Substitutions in a minibinder against a putative minor capsid protein

The target was a putative minor capsid protein from Bacillus swezeyi.

Target sequence: MAKPIPKELLIHSISYEEFAGKDRYGDTWKAPVNIDFVRVEPIERVTRNSNGEEITSQTTVFVDAVYSSPTPNFVEKSKVTFSGRTRFINEIREQYAKVNSIHHWELMLV

Starting binder sequence: SSAARLRELLRRIDRGFFTNRALAFRALTYLFSLPDDFELKEVGKELKRVFVRIFRRGGDDDRSRDLREIFSRIFKAYFGEEEFRRLLRRYRRR

A model of the two together, with the target as the first chain:
Amino acid sequence: MAKPIPKELLIHSISYEEFAGKDRYGDTWKAPVNIDFVRVEPIERVTRNSNGEEITSQTTVFVDAVYSSPTPNFVEKSKVTFSGRTRFINEIREQYAKVNSIHHWELMLV
Amino acid sequence: SSAARLRELLRRIDRGFFTNRALAFRALTYLFSLPDDFELKEVGKELKRVFVRIFRRGGDDDRSRDLREIFSRIFKAYFGEEEFRRLLRRYRRR
């Protein structure tokens, strides 16, 4: 039987704004929702070549199906704000405990 | 397979990628997503190597302390409380 992520490790909160598609002025997002009891693990990745510099930053947010609240249906391109910095969901990974039971999500932010 | 994926995550951690705390947390959360009857001995060698790196060879900075806390949860779930304490006494020597 799978166990939830220990709640004492879910020490962060984020603001989540669901991507709502494009209008005439560009991308739009729904109103922010605070999601409590998550874990934010920032990873800074620097990618460079001989002719230029490109910095790629990737942060992962772990969201537990039992302890994190609320748990909306996450959408790519959605905004996530943590500690005053806004990033965008580039990839959503769903980790299943059983065939139909999500154990947690991993939100890869750029 | 579950064992292969967990083994690869643990090998990456053992090779010294501790600066990537997300990898350590991913390994922890993946372990907790597995059923209780998962054959943990399939990854026992890799778990022990990571244990030594974290608890015997780790530094005293805040990041090293955070990683030890995260992996204490993993190792207690894998070994049980009594065996974890026994391994900790065995491998904390300088």

No experimental measurements underlie these structures or binding outcomes; all are predictions.

The first step introduced Ala22Pro, Phe25Thr and Leu28Phe into the binder's second helix, after which predicted affinity fell below that of the starting design. Phe25 had packed against target Ile5, Leu9, Arg39 and Phe62. Of these, threonine kept only Phe62, although it hydrogen-bonded to target Glu41, and the binder shifted position. The smaller hydrophobic surface and the strain of a helical proline may both have contributed. The starting design remained the incumbent.

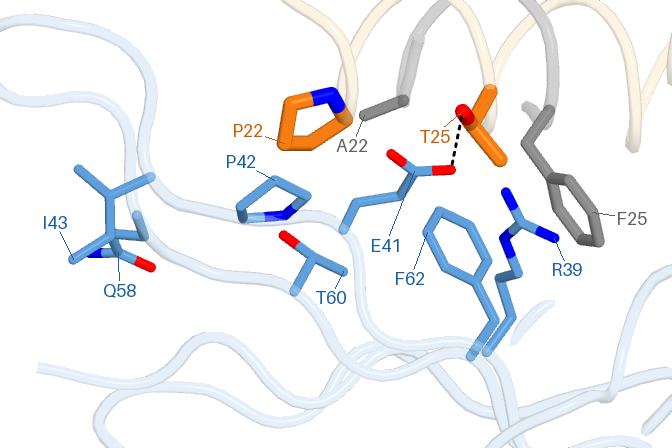
Phe25Thr and Ala22Pro, with old side chains in gray, new ones in orange and target residues, including Arg39, Glu41 and Phe62, in blue. Each close-up shows one of several predicted models, with close polar atoms joined by dashes; a bond that most other predictions lack is treated as absent in the text.

Predicted binding with Arg5Ala, Arg26Lys and Phe32Val worsened sharply, and the variant could not be placed reliably. Arg26 had formed a salt bridge with target Glu106, while Phe32 had rested against target Lys3 and Pro6. Lysine's shorter reach or valine's poor fit in helices could have disturbed these contacts.

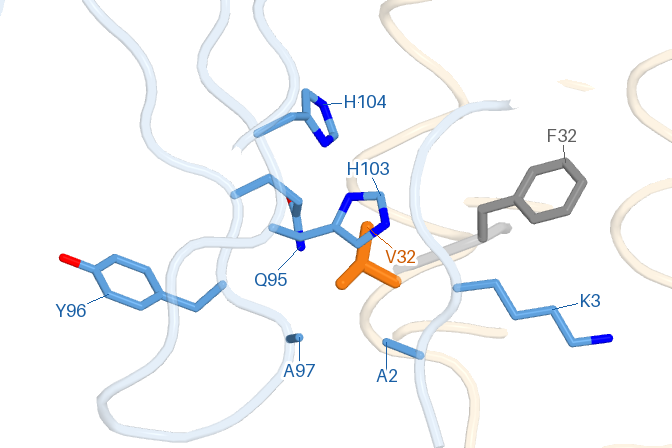
Phe32Val laid onto the incumbent's pose, near target Lys3 and His103.

The next step combined Thr29Ala, Asp36Glu and Glu69Ile. The predicted outcome was an improvement, and this variant became the incumbent. Ala29 gave up threonine's hydrogen bond to target His104 and its contact with Phe62, but still lay against Ile5 and His104, suggesting that the hydroxyl was dispensable. Glu36 only grazed the target's N-terminus, and Ile69 brushed target Leu9. These contacts did not readily explain the gain.

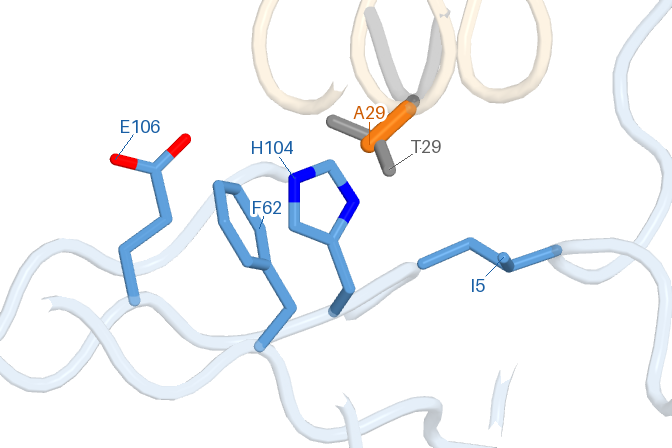
Thr29Ala beside target Ile5, Phe62 and His104.

After Arg12Glu, Phe38Ala and Gly59Pro, the binder showed a loss in predicted affinity relative to the incumbent. None of these positions made lasting contact with the target, before or after, although binder Arg5 lost a hydrogen bond to target Gln95. The two loop substitutions may have unsettled the binder's own fold.

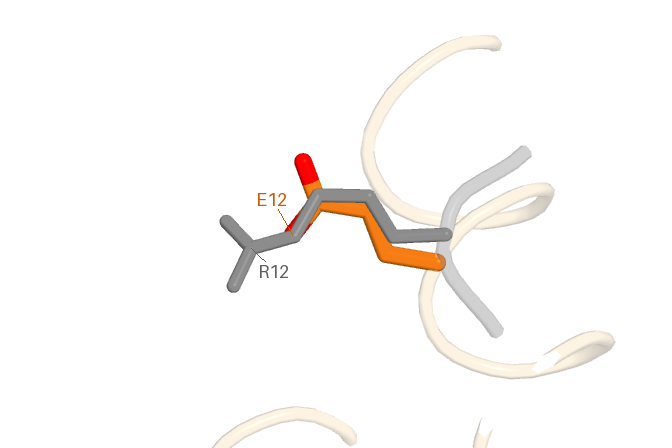
Arg12Glu, with no target residue near enough to be drawn.

Modelled binding with Leu23Arg, Phe32Leu and Asp66Glu improved, and all three were carried forward. Leu32 preserved a backbone hydrogen bond with target Lys3 and packed against Ile5 in place of Pro6. Glu66, one methylene longer than aspartate, formed a new salt bridge with target Arg39, while Arg23 made no stable contact. Nearby, binder Ile74 came to rest on target Pro6. Both the repacking and the charge pair were plausible sources of the gain.

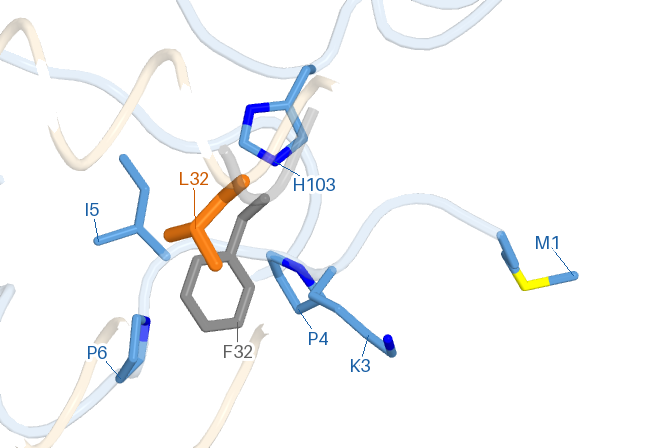
Phe32Leu beside target Lys3, Ile5 and Pro6.

The binder then received Arg26Gln, Ala29Gln and Ser33His. The computed outcome was a steep decline, with no dependable binding geometry. Gln26 could not reproduce arginine's salt bridge to target Glu106. The small Ala29 and Ser33 had sat against target Ile5 and His103, respectively, so their larger replacements may have crowded the interface.

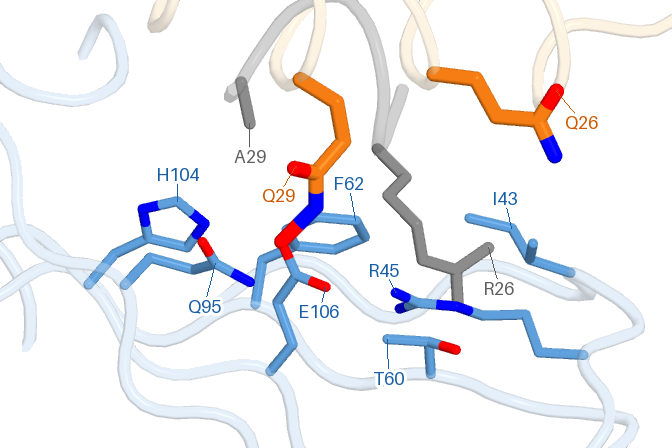
Arg26Gln and Ala29Gln near target Phe62, His104 and Glu106.

After Leu32Val and Arg63Gln, predicted affinity fell far below the incumbent's. Val32 retained the backbone hydrogen bond to target Lys3 and the contact with Ile5, but no longer packed against Lys3. Neither side chain at position 63 engaged the target steadily. Val32 had now appeared in two large losses, suggesting that a short, beta-branched residue was poorly suited here, although neither step isolated it.

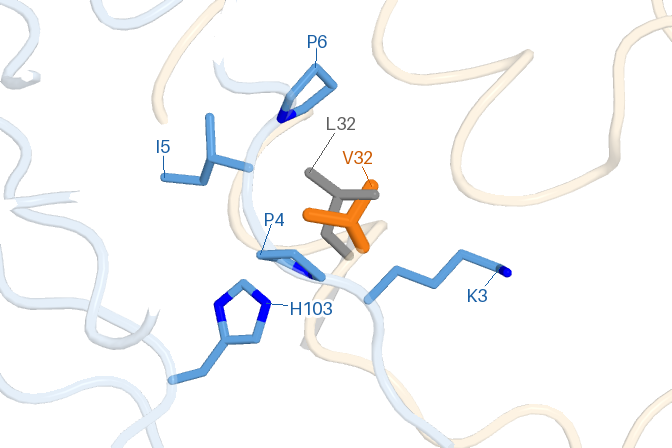
Leu32Val beside target Lys3, Ile5 and Pro6.

Predicted binding with Arg21Glu, Ala77Lys and Tyr78Leu worsened. Where Arg21 had lightly touched target Glu41, Glu21 pressed one negative charge against another. Lys77 packed more fully against target Lys3 and Pro6 than alanine had, and Leu78, like tyrosine, only skimmed Lys3. Repulsion at Glu41 may have outweighed the added packing.

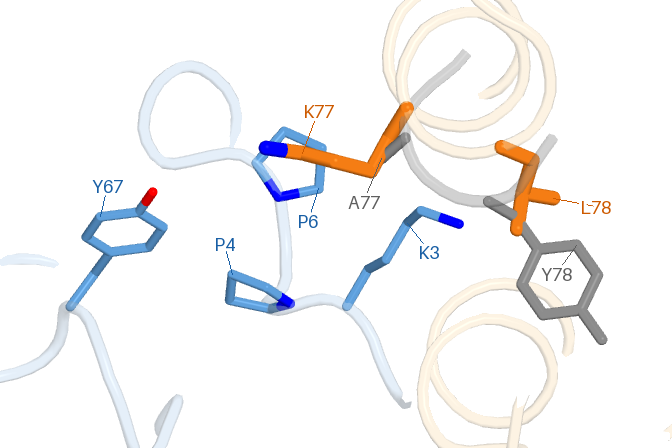
Ala77Lys and Tyr78Leu near target Lys3, Pro4 and Pro6.

Another step paired Leu32Met with Glu36Gln. The predicted outcome was essentially no change, so the incumbent stayed. Met32 kept leucine's interactions with target Lys3, lost the Ile5 contact and added a backbone hydrogen bond to His103. Gln36 made only glancing contacts. Position 32 appeared to tolerate another long hydrophobic side chain.

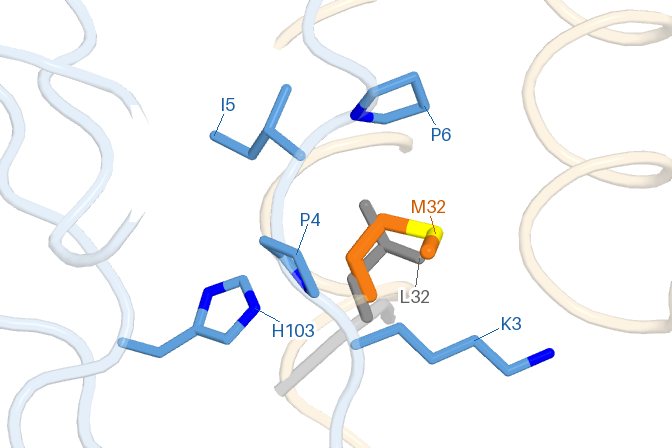
Leu32Met beside target Lys3, Ile5 and His103.

After Arg21Tyr and Phe55Leu, the binder showed a large loss in computed affinity. Tyr21, like arginine, scarcely reached target Glu41, and position 55 stayed out of the interface. In the binder's fourth helix, however, Arg73 lost its packing against target Leu9, and Ile74 withdrew from target Pro6 and Leu9. An indirect effect on helix arrangement was possible, but the local contacts offered no explanation.

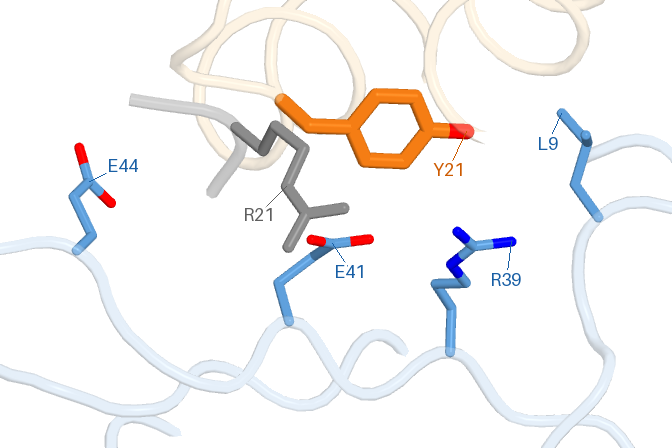
Arg21Tyr near target Arg39 and Glu41.

Modelled binding with Phe25Leu and Ser33Ala worsened greatly, and no credible complex emerged. Phe25 had lain against target Leu9, Arg39 and Phe62, and Ser33 against target His103. Leucine is hydrophobic but lacks the broad ring face that can cover aromatic and arginine side chains. That difference may have mattered, as may the removal of the serine hydroxyl.

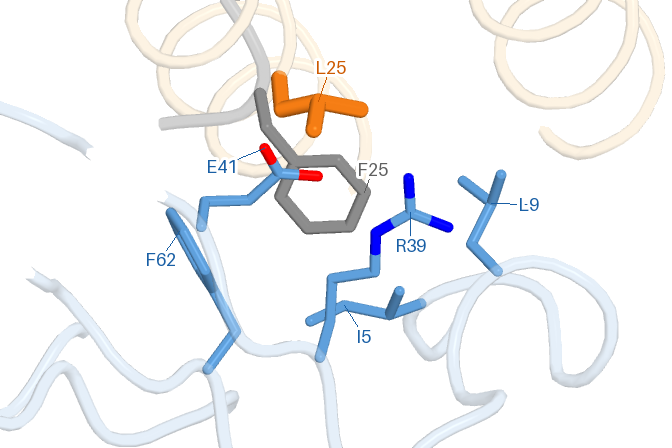
Phe25Leu among target Leu9, Arg39 and Phe62.

The following substitutions were Ala29Leu, Arg63Lys and Tyr78Glu, and the predicted outcome was a decline. Leu29 reached target Phe62 and His104 in addition to alanine's partner, Ile5, while Lys63 and Glu78 remained peripheral. However, binder Arg26 lost a hydrogen bond to target Thr60, and binder Ser33 moved from target His103 to Ala97. Leucine's extra contacts may have come at its neighbours' expense.

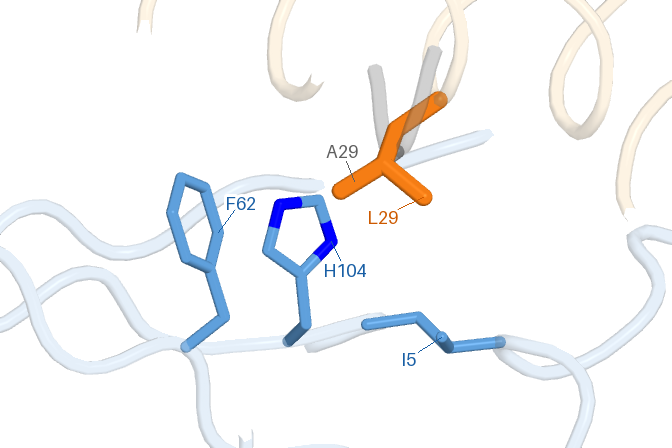
Ala29Leu beside target Ile5, Phe62 and His104.

After Ser33His and Arg63His, expected affinity dropped far below the incumbent's, and the binder's placement became uncertain. Arg63 had no regular partner on the target, whereas Ser33 had fitted against target His103. Together with the earlier His33 variant, this suggested too little room for an imidazole ring, although other substitutions accompanied it both times.

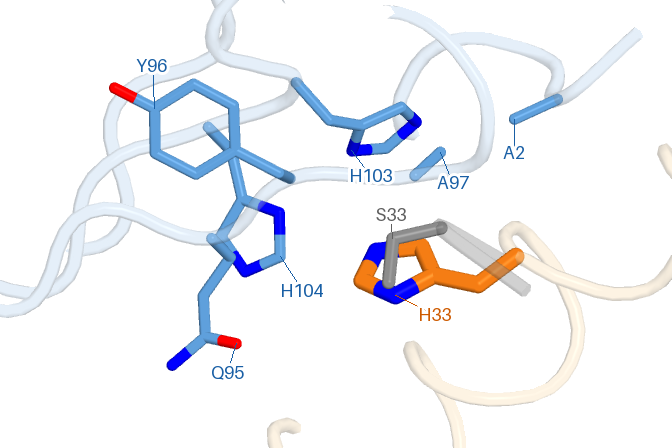
Ser33His near target Gln95, Ala97 and His103.

Predicted binding with Ala29Leu and Glu66Asp worsened severely. Leu29 again touched target Ile5, Phe62 and His104, and again its neighbours lost contacts: Leu32 parted from target Lys3, and Ser33 from target His103. The shorter Asp66 also gave up the salt bridge to target Arg39. This loss exceeded that of the previous Leu29 variant, consistent with a useful role for the bridge.

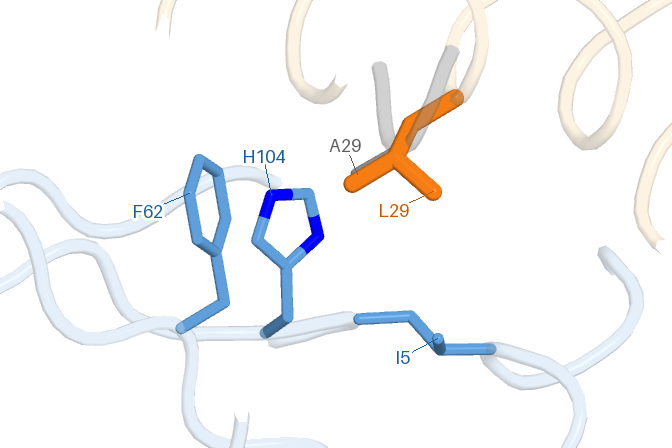
Ala29Leu with target Ile5, Phe62 and His104.

Phe25Ser and Ser33Asn were then made together. The computed outcome was a large decline, without a well-defined complex. Serine could offer little of the surface that Phe25 had presented to target Leu9, Arg39 and Phe62, and asparagine added bulk where Ser33 had met target His103. Either could have been responsible.

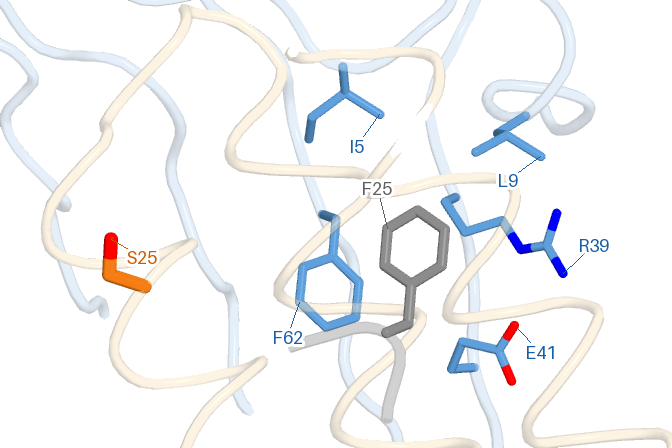
Phe25Ser laid onto the incumbent's pose, near target Leu9, Arg39 and Phe62.

After Ala22Gly, Arg23Ala and Ala77Gly, the binder was predicted to lose affinity. Ala22 had packed against target Glu41 and Ile43, which glycine merely brushed. Ala23 grazed target Ile43, Gly77 gained a backbone hydrogen bond to target Lys3, and binder Arg26 lost its bond to target Thr60. With contacts both gained and lost, glycine's tendency to destabilize helices was a plausible cause.

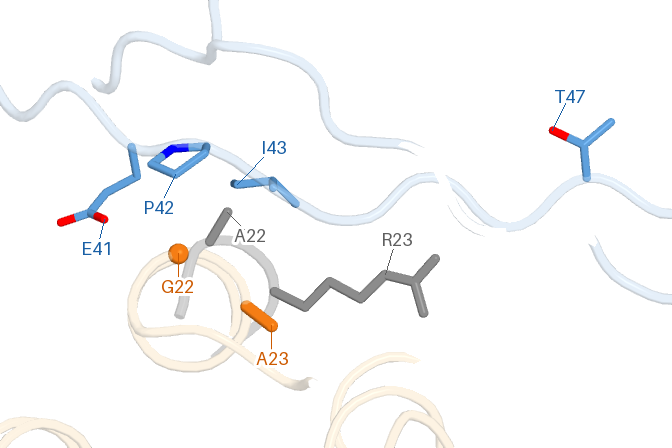
Ala22Gly and Arg23Ala near target Glu41, Pro42 and Ile43.

Modelled binding with Ala22Ser and Ile70Leu improved, and the variant became the incumbent. Ser22 kept alanine's packing against target Glu41 and Ile43 and added a hydrogen bond to Glu41. Leu70 lay against target Leu9, as isoleucine had. A small hydrogen-bond donor beside an acidic residue was a reasonable explanation, although leucine's different shape could also have helped.

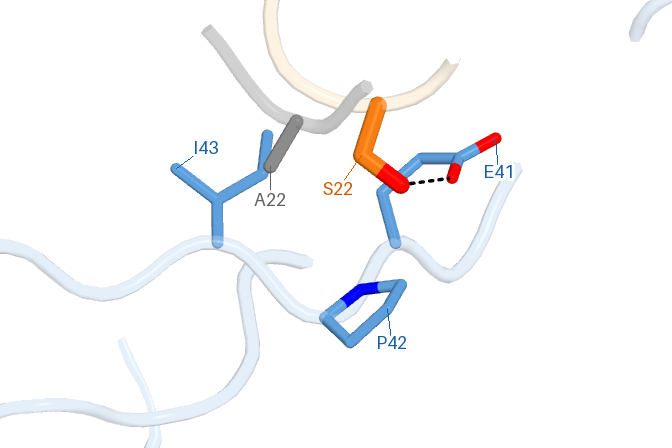
Ala22Ser beside target Glu41, Pro42 and Ile43.

The binder next received Phe25Gln and Arg26Glu. The predicted outcome was a steep decline, with no trustworthy placement. Both original side chains had packed against target Phe62. Glutamine offered a polar amide to a largely hydrophobic patch. Glutamate might have complemented the target's nearby Arg45 and Arg93, but could also have been repelled by its Glu106.

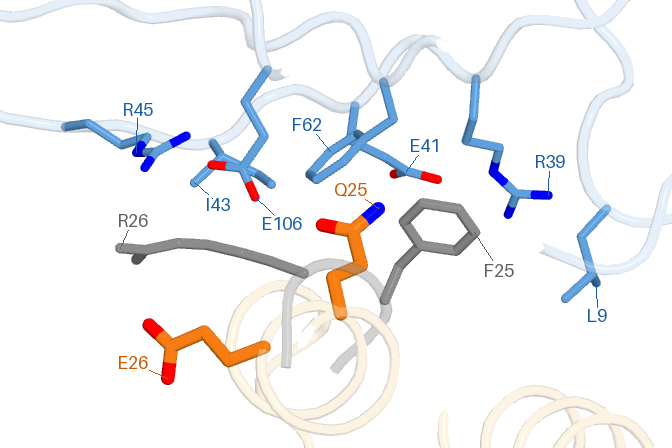
Arg26Glu and Phe25Gln laid onto the incumbent's pose, near target Arg45, Phe62 and Glu106.

After Arg21Tyr, Phe25Ser and Glu36Asn, predicted affinity was far lower than the incumbent's, and the complex could not be modelled with confidence. In the incumbent, Arg21 formed a salt bridge with target Glu41, as did Glu36 with target Lys3. Removing those charges along with the Phe25 ring probably weakened both the edges and the centre of the interface.

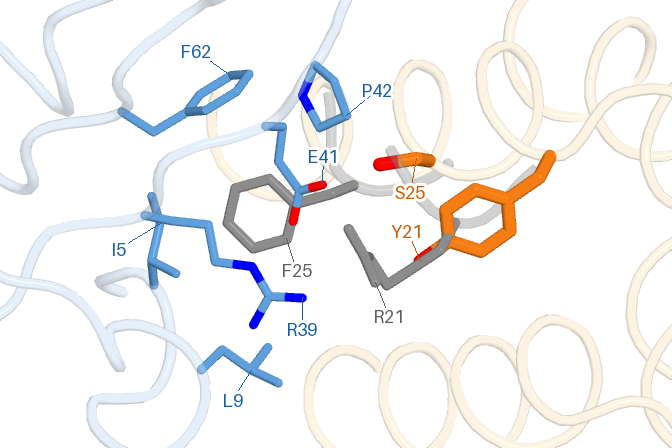
Phe25Ser and Arg21Tyr laid onto the incumbent's pose, near target Arg39, Glu41 and Phe62.

The best design overall therefore carried Ala22Ser, Leu23Arg, Thr29Ala, Phe32Leu, Asp36Glu, Asp66Glu, Glu69Ile and Ile70Leu. It was predicted to bind far better than the starting design, and its interface was modelled with confidence.

Final binder sequence: SSAARLRELLRRIDRGFFTNRSRAFRALAYLLSLPEDFELKEVGKELKRVFVRIFRRGGDDDRSRELRILFSRIFKAYFGEEEFRRLLRRYRRR

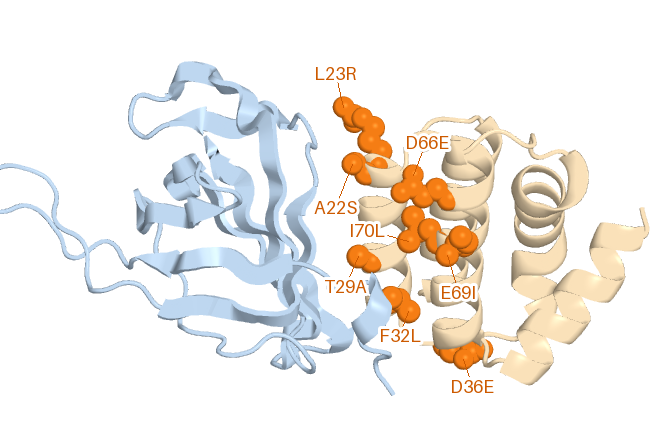
The whole final complex, with the target in pale blue, the binder in pale orange and side chains that differ from the start as orange spheres.

For this target, the predictions favored an interface carried by the binder's second helix, with Phe25 covering target Ile5, Leu9, Arg39 and Phe62, and Arg26 also resting on target Phe62. Further along, they favored small residues, Ala29 against target Ile5 and Ser33 against target His103, and a long hydrophobic residue such as leucine or methionine at position 32. In the fourth helix, Leu70, Ile74 and Ala77 supplied nonpolar cover for target Pro6 and Leu9. Around this core, the favored designs offered complementary polar groups: Arg21 and Ser22 for target Glu41, Glu36 for target Lys3, and Arg73 for target Glu8. Glu66 was also retained, although its bridge to target Arg39 was not among the final contacts.

The predictions disfavored variants that replaced Phe25 or Arg26, added bulk at position 29, exchanged Ser33 even for alanine, put valine at 32, set an acidic residue against target Glu41, or introduced glycine or proline into the contacting helices. Because substitutions were always made in groups, each of these preferences remained an inference.